How does a binder grip a surface that is both greasy and positively charged? This site, on a DUF721 domain-containing protein from Inhella, sets leucine, alanine and phenylalanine beside lysine and arginine. A partner must cover the nonpolar patches without burying charges or leaving backbone groups unpaired.

Target sequence: MSGPRYLHRPLRPTVPAAVPVSQALQAHAGLVHLTQMAQAAQARLTTVKKGLPVSMHGSLVAGAVDEEGWTLLVTSAAAAAKLRQFQPQLQALLQARFGPGLLRIKRTV

Starting binder, a nanobody: QVQLVESGGGLVQAGGSLRLSCAASGFSGPILFMYWYRQAPGKEREWVAAISFFQGDTEYADSVKGRFTISRDNAKNTVYLQMNSLKPEDTAVYYCYVPYSGKYWGQGTQVTVSA

Modelled complex:
């Protein structure tokens, strides 16, 4: 049984697409892993932005993806409070697209 | 006291149209997404359409693209499903769904499309 489809359209990249990864990055397995994790975090941020007012987008920063889920960093106290109210709805969206995982919302200092 | 109330179902001939409504009430904050699902006799419940409230982005199951249109009225916390060019295989109970602090389902509204 298929679940709900994600609310998204073909995306314009939020980071420069098709930029070649340098040979130095490919020569370091740890740097390749970090690049993949950053791309996974950015994909989640792009997805969350689809459910939020455009006015909130500038307060959002992609944090880490780990075994337990993904961290959404927030630069504004007002945005953080609203995002915590939305957390269950945003977590459901992310889980439908990316699989099991928690959405953690943290304020940047 | 969260409520999702569907309405607008009925009996219609193939090729006809119906408009379903789902009114949401009792949520303590904004709803970000609302969904339509349907369940035909003897089948599992399947996703039909979704809309985001802030940006108005829509998504549809392949089986209904081009025939169904989801829309919303933010002031009323209500979504609509305009169903055109109805076929007998669209016969089902249609449910609205909100993934909020829990999983909230409406009671469903019956749509029957006769040949």
């Amino acid at each position: 049984m298929s679940g709900p489809r994600y609310l998204h359209r073909p995306l314009r990249p939020t980071v420069p697409a098709a930029v070649p990864v340098s040979q130095a990055l490919q020569a370091h397995a740890g740097l390749v892993h970090l690049t993949q994790m950053a791309q996974a975090a950015q994909a989640r941020l792009t997805t969350v932005k689809k459910g939020l007012p455009v006015s909130m987008h500038g307060s959002l920063v992609a944090g880490a993806v780990d075994e337990e889920g993904w961290t959404l960093l927030v630069t504004s106290a007002a945005a953080a409070a609203k995002l915590r109210q939305f957390q269950p709805q945003l977590q459901a969206l992310l889980q439908a697209r990316f699989g099991p995982g928690l959405l953690r919302i943290k304020r940047t200092v | 006291q969260v409520q999702l109330v569907e309405s607008g179902g009925g009996l219609v001939q193939a090729g006809g149209s119906l408009r379903l409504s789902c009114a949401a009430s009792g949520f303590s904050g904004p709803i970000l997404f609302m969904y339509w699902y349907r369940q035909a006799p003897g089948k599992e419940r399947e996703w039909v359409a979704a809309i985001s409230f802030f940006q108005g982005d829509t998504e549809y199951a392949d089986s209904v693209k081009g025939r169904f249109t989801i829309s919303r009225d933010n002031a009323k916390n209500t979504v609509y499903l305009q169903m055109n060019s109805l076929k007998p295989e669209d016969t089902a109970v249609y449910y609205c769904y909100v993934p909020y602090s829990g999983k909230y389902w409406g009671q469903g509204t019956q749509v029957t499309v006769s040949a």

Residues are numbered sequentially along each chain, without an antibody numbering scheme. All structures are modelled, and every gain, loss or tie in binding is computed rather than measured.

At the start, the binder's CDR1 loop lays P30, L32 and F33 against the target's G51, F86, Q89, L90 and L93. Its CDR2 meets the target around K50, and Y100 in its CDR3 rests on the target's Q89. Each step edits the current lead, the best design so far.

## Step 1: Position 99

If we introduce P99K in CDR3, does predicted binding go down? Yes, it drops. The proline only grazes the target's Q89 and A92, and the lysine variant cannot be placed reliably. Losing proline's stiffness may loosen the loop in this background.

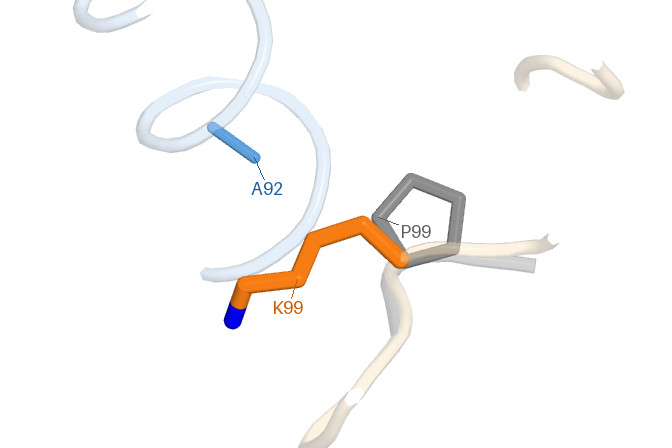
P99K near the target's A92, with the old side chain gray, the new one orange and target residues blue. Only one of the repeated predictions is pictured each time, with dashes for its possible hydrogen bonds; the text counts only contacts that most of the models share.

## Step 2: Larger aromatics

Is a variant with P30W in CDR1, and F54W and D57Y in CDR2, predicted to bind more tightly than the current lead? No, far more weakly. In the lead, P30 lies on the target's F86, F54 lies on its L52 and P53, and D57 brushes its K50. The variant finds no dependable pose. Crowding is plausible, but no single ring can be blamed.

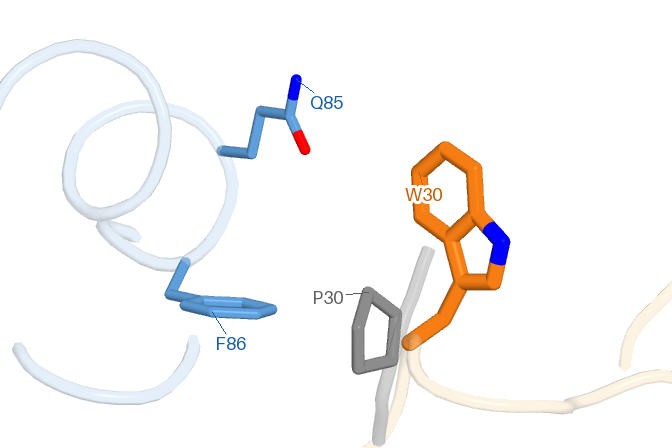
P30W with the target's Q85 and F86.

## Step 3: Position 59

What does E59V in CDR2 do to computed binding strength? It decreases it. The glutamate has no lasting contact with the target, and the valine variant's placement is uncertain, so the contacts leave this loss unexplained.

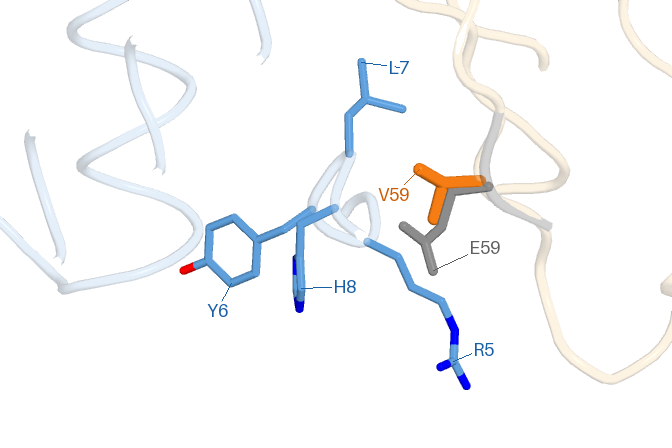
E59V, laid onto the earlier pose, with the target's R5, Y6, L7 and H8.

## Step 4: Positions 52 and 55

Which way does predicted binding move with S52G and Q55T in CDR2? Downward. The binder's S52 just reaches the target's K50, while Q55 hydrogen-bonds to the target's H57 and the backbone of its K49 and L52. The shorter threonine may be unable to span those gaps, but without a trustworthy pose we cannot tell what replaces them.

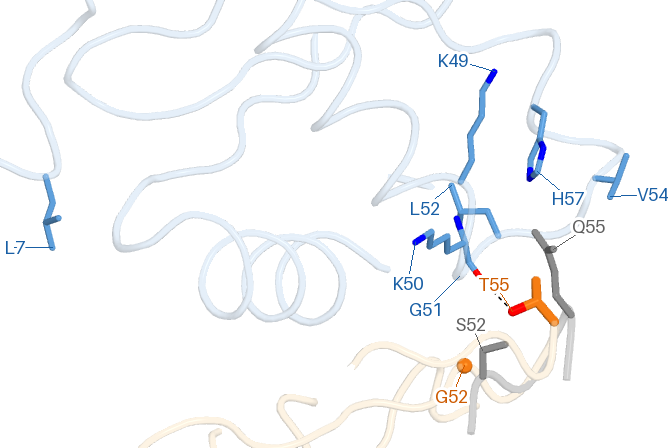
Q55T and S52G with the target's L7, K49 to L52, V54 and H57.

## Step 5: Positions 55, 59 and 99

Do Q55T, E59V and P99K together improve or worsen modelled binding? They improve it, and this becomes the current lead.

T55 trades glutamine's hydrogen bonds for one to the backbone of the target's K50, and nestles against K50, G51 and L52. V59 packs on the target's K50 and R97, whose long carbon stems can suit a nonpolar neighbor. K99 lies against the target's P88 and A92. Elsewhere, the binder's F33 gains the target's Q89 and L90, and Y35 gains A92, while Y100 loses its packing on Q89.

Each edit has already appeared in a losing variant, so they seem to depend on one another, perhaps by seating the binder differently.

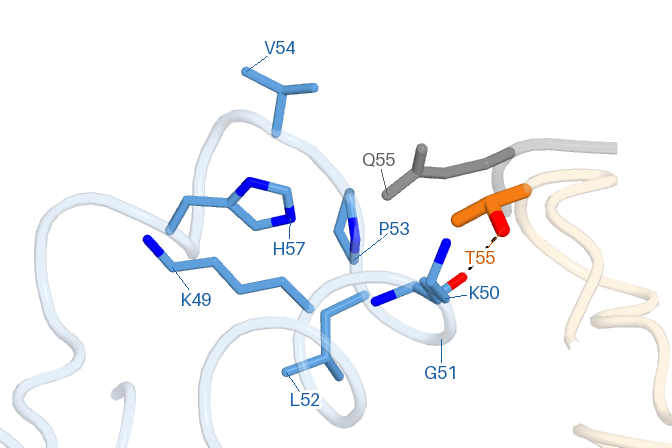
Q55T with the target's K49 to V54 and H57.

## Step 6: Positions 28 and 103

Are S28T in CDR1 and K103E in CDR3 a good or bad idea for binding? A good one: predicted affinity rises, and both are kept. Neither position touches the target steadily, before or after, so contacts do not explain the gain. A more negative binder might suit this basic site, but the charge change is not tested alone.

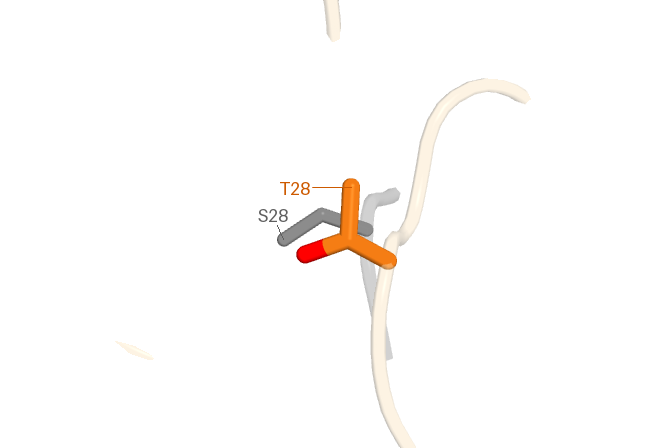
S28T, with no target residue close enough to draw.

## Step 7: Positions 35 and 57

If we make Y35N in CDR1 and D57T in CDR2, does computed binding fall? Yes, steeply. Y35 covers the target's A92, L93 and A96 and hydrogen-bonds to the L93 backbone, whereas asparagine hardly reaches L93. T57 keeps aspartate's packing on the target's K50 and adds a hydrogen bond to its backbone. The binder's W47 picks up L93, but F33 slips off Q89 and L90, and V59 off K50. The missing tyrosine is the likelier cause, though neither edit is isolated.

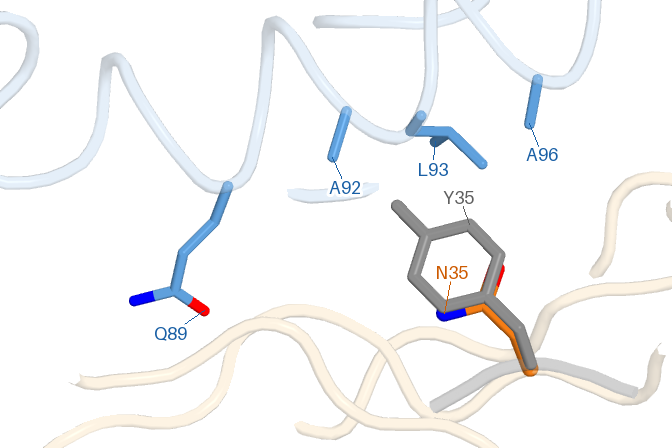
Y35N with the target's Q89, A92, L93 and A96.

## Step 8: Positions 31, 52 and 99

Should we expect tighter binding from I31Q in CDR1, S52N in CDR2 and K99A in CDR3? No, the prediction is much weaker, with no settled pose. In the lead, I31 skims the target's Q89, S52 skims its K50 and G51, and K99 packs on its P88 and A92. Alanine lacks lysine's reach and asparagine needs more room than serine, so either could contribute.

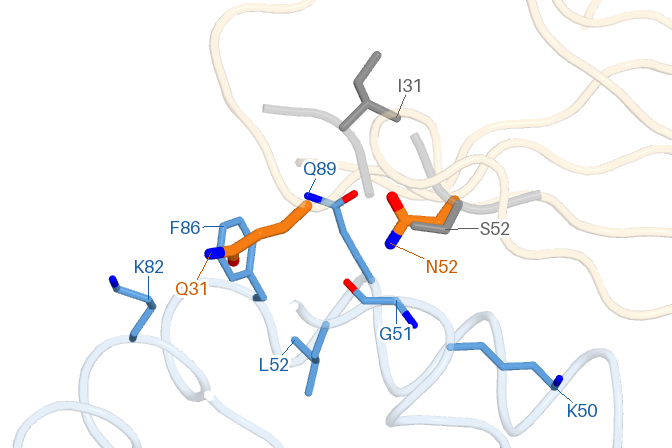
S52N and I31Q, laid onto the earlier pose, with the target's K50 to L52, K82, F86 and Q89.

## Step 9: Position 52

How does S52G alone affect predicted binding strength? It increases it, and the glycine stays. Serine lightly touches the target's K50 and G51, and glycine touches only K50, but the binder's F33 now packs on K50 as well. Removing the side chain may make room for that ring. The same edit belonged to a losing pair in step 4, before V59 and K99 were in place, so background appears to matter.

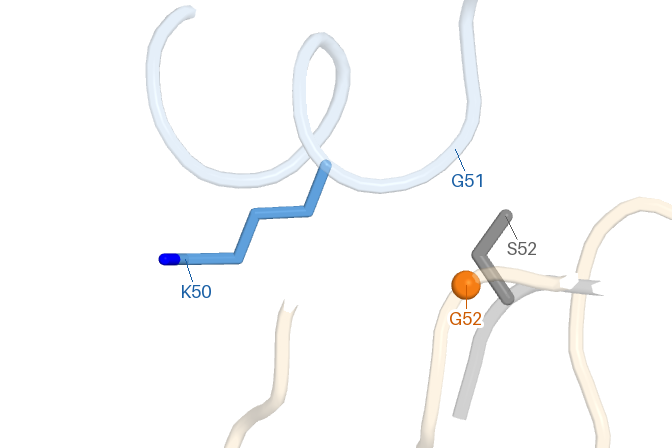
S52G with the target's K50 and G51.

## Step 10: Positions 31, 59 and 100

Where does modelled binding go with I31F in CDR1, V59N in CDR2 and Y100D in CDR3? Sharply downward, and the pose becomes uncertain. I31 and Y100 sit at the fringe of the target's Q89, while V59 packs on its K50 and R97. A polar amide may suit those carbon stems poorly, although the added ring or charge could also be responsible.

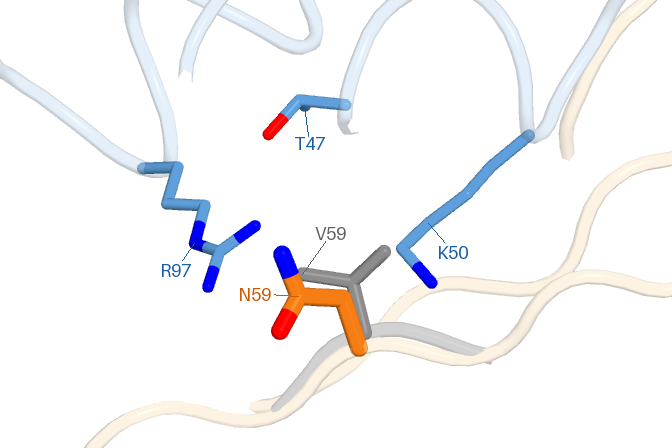
V59N, laid onto the earlier pose, with the target's T47, K50 and R97.

## Step 11: Positions 30, 32 and 33

Do P30Q, L32V and F33L in CDR1 help or harm predicted binding? They harm it greatly, and no reliable complex emerges. P30 and L32 pack on the target's F86 and hydrogen-bond through their backbones to its Q89. L32 also meets L90, and F33 spans the target from K50 and G51 to Q89, L90 and L93. Smaller side chains and a lost proline probably undo this close fit.

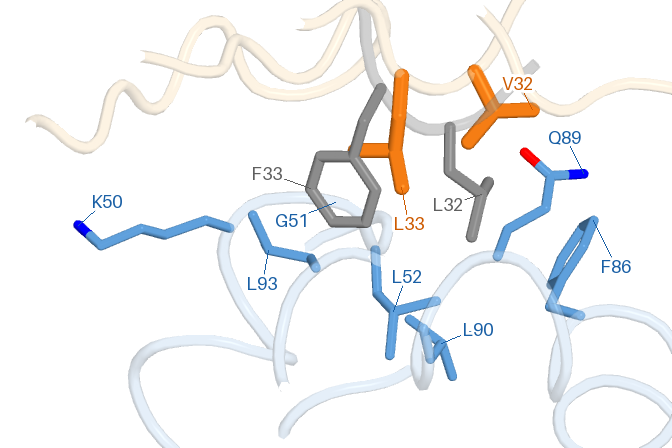
F33L and L32V, laid onto the earlier pose, with the target's K50 to L52, F86, Q89, L90 and L93.

## Step 12: Position 58

Is T58S in CDR2 a good or bad idea? Neither, as computed binding holds about steady, and the current lead keeps threonine. Both residues make only glancing contact with the target's K50, so the methyl group seems to contribute little.

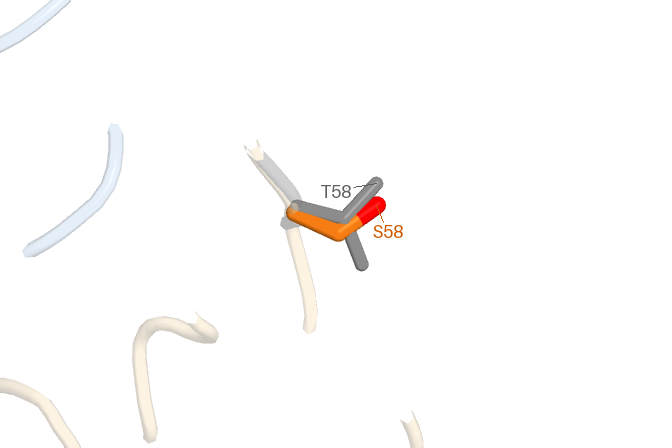
T58S, with no target residue near enough to show.

## Step 13: Positions 32, 58 and 99

With L32P in CDR1, T58A in CDR2 and K99R in CDR3, does predicted binding drop? Yes, by a lot, and the variant has no convincing placement. Proline lacks a backbone NH and leucine's reach, which could disrupt L32's hydrogen bond to the target's Q89 and its packing on F86 and L90. T58 is marginal to the target's K50, but arginine might also disturb K99's fit on P88 and A92.

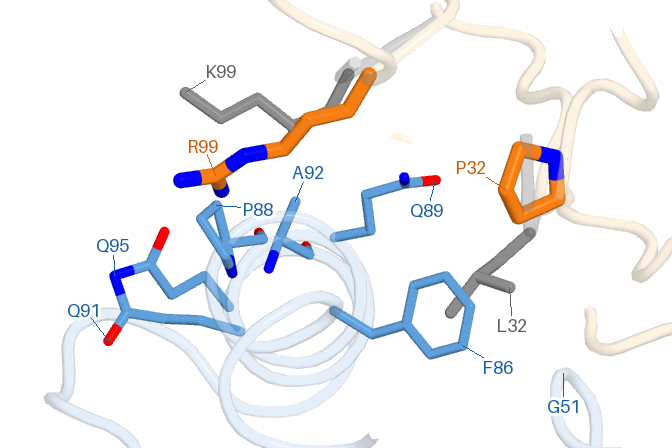
L32P and K99R, laid onto the earlier pose, with the target's G51, F86, P88, Q89, Q91, A92 and Q95.

## Step 14: Positions 35, 57 and 99

Does a variant with Y35R in CDR1, D57M in CDR2 and K99R in CDR3 bind more tightly in the model? No, far more weakly, and its pose is unresolved. Arginine replaces the ring lying on the target's A92 and L93, methionine removes an acid beside its K50, and the lysine on its P88 and A92 gives way to a bulkier group. Extra positive charge may be unwelcome here, but the effects cannot be separated.

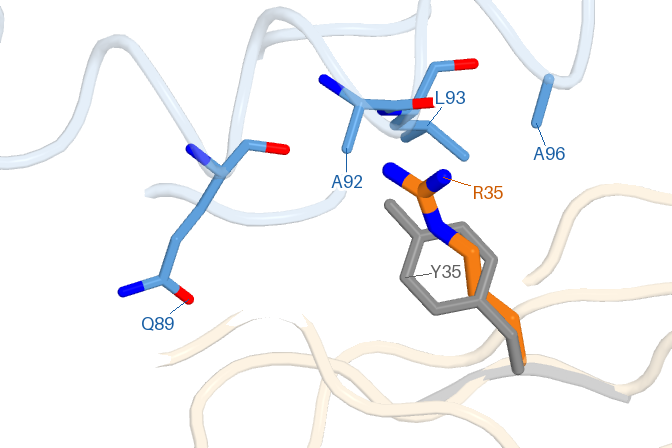
Y35R, laid onto the earlier pose, with the target's Q89, A92, L93 and A96.

## Step 15: Three reversions

What happens to predicted binding strength with T55Q and V59E in CDR2 and K99P in CDR3? It decreases greatly, and the binder shifts. Q55 hydrogen-bonds to the backbone of the target's K49 and L52 instead of K50. E59 exchanges valine's packing on K50 and R97 for a salt bridge with K50, and P99 keeps A92 but loses P88. The salt bridge apparently cannot make up for the close packing of step 5.

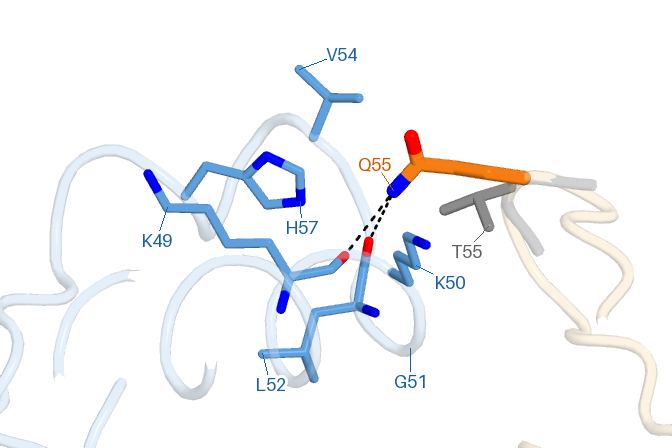
T55Q with the target's K49 to L52, V54 and H57.

## Step 16: Positions 29, 53 and 100

Which direction does computed binding take with G29S in CDR1, F53L in CDR2 and Y100G in CDR3? Upward, and all are carried forward. Positions 29 and 53 have no stable target contact either way, and glycine, like tyrosine, only brushes the target's Q89. The gains lie elsewhere: T55 packs on the target's G51, V59 on its L93 and K99 on its Q89. Trimming peripheral rings may let the binder settle closer, though no edit earns the credit alone.

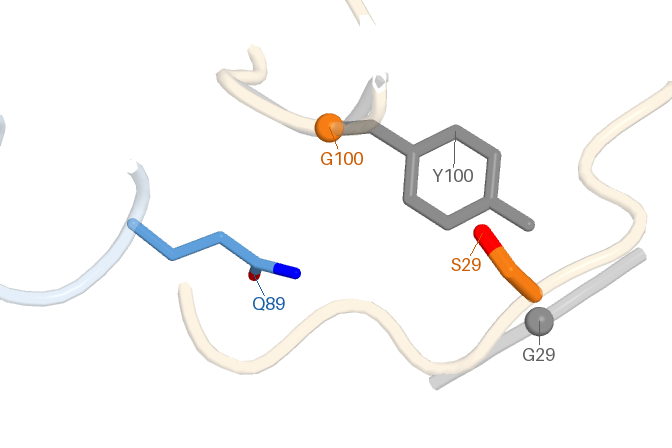
Y100G and G29S with the target's Q89.

## What the target asks of a binder

The best design is the one from step 16, confidently modelled and predicted to bind far better than the start. It carries S28T, G29S, S52G, F53L, Q55T, E59V, P99K, Y100G and K103E.

Final sequence: QVQLVESGGGLVQAGGSLRLSCAASGFTSPILFMYWYRQAPGKEREWVAAIGLFTGDTVYADSVKGRFTISRDNAKNTVYLQMNSLKPEDTAVYYCYVKGSGEYWGQGTQVTVSA

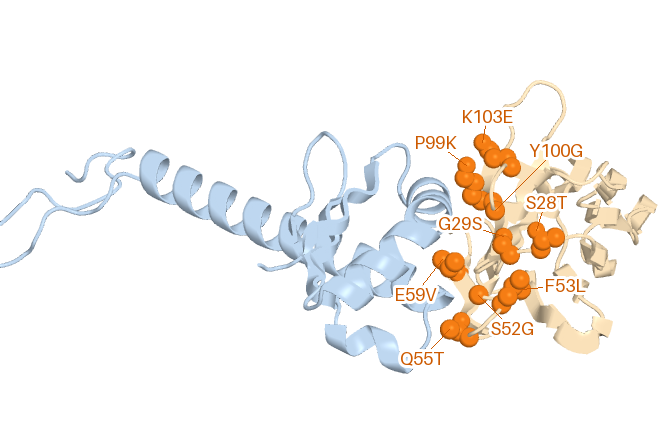
The final complex, target pale blue and binder pale orange, with side chains that differ from the start as orange spheres.

The predictions favor a nonpolar CDR1 core: the binder's P30 and L32 on the target's F86, with backbone hydrogen bonds to Q89, and F33 bridging K50 and L93. They favor tyrosine at binder position 35, covering the target's A92 and L93 and bonding to its backbone. The framework's W47 extends this cover to the target's A96 and R97.

Around the target's K50, they favor compact side chains: glycine at binder position 52, threonine at 55 for a backbone hydrogen bond, and valine at 59, alongside D57. Position 58 accepts threonine or serine. T55 and V59 work as a set with K99, which reaches the target's P88, Q89 and A92.

They disfavor shrinking the CDR1 core, replacing Y35, adding several large aromatics at once, and giving up the packed set for a salt bridge. Most of that evidence comes from grouped edits, so it warns against those combinations more firmly than against any single substitution.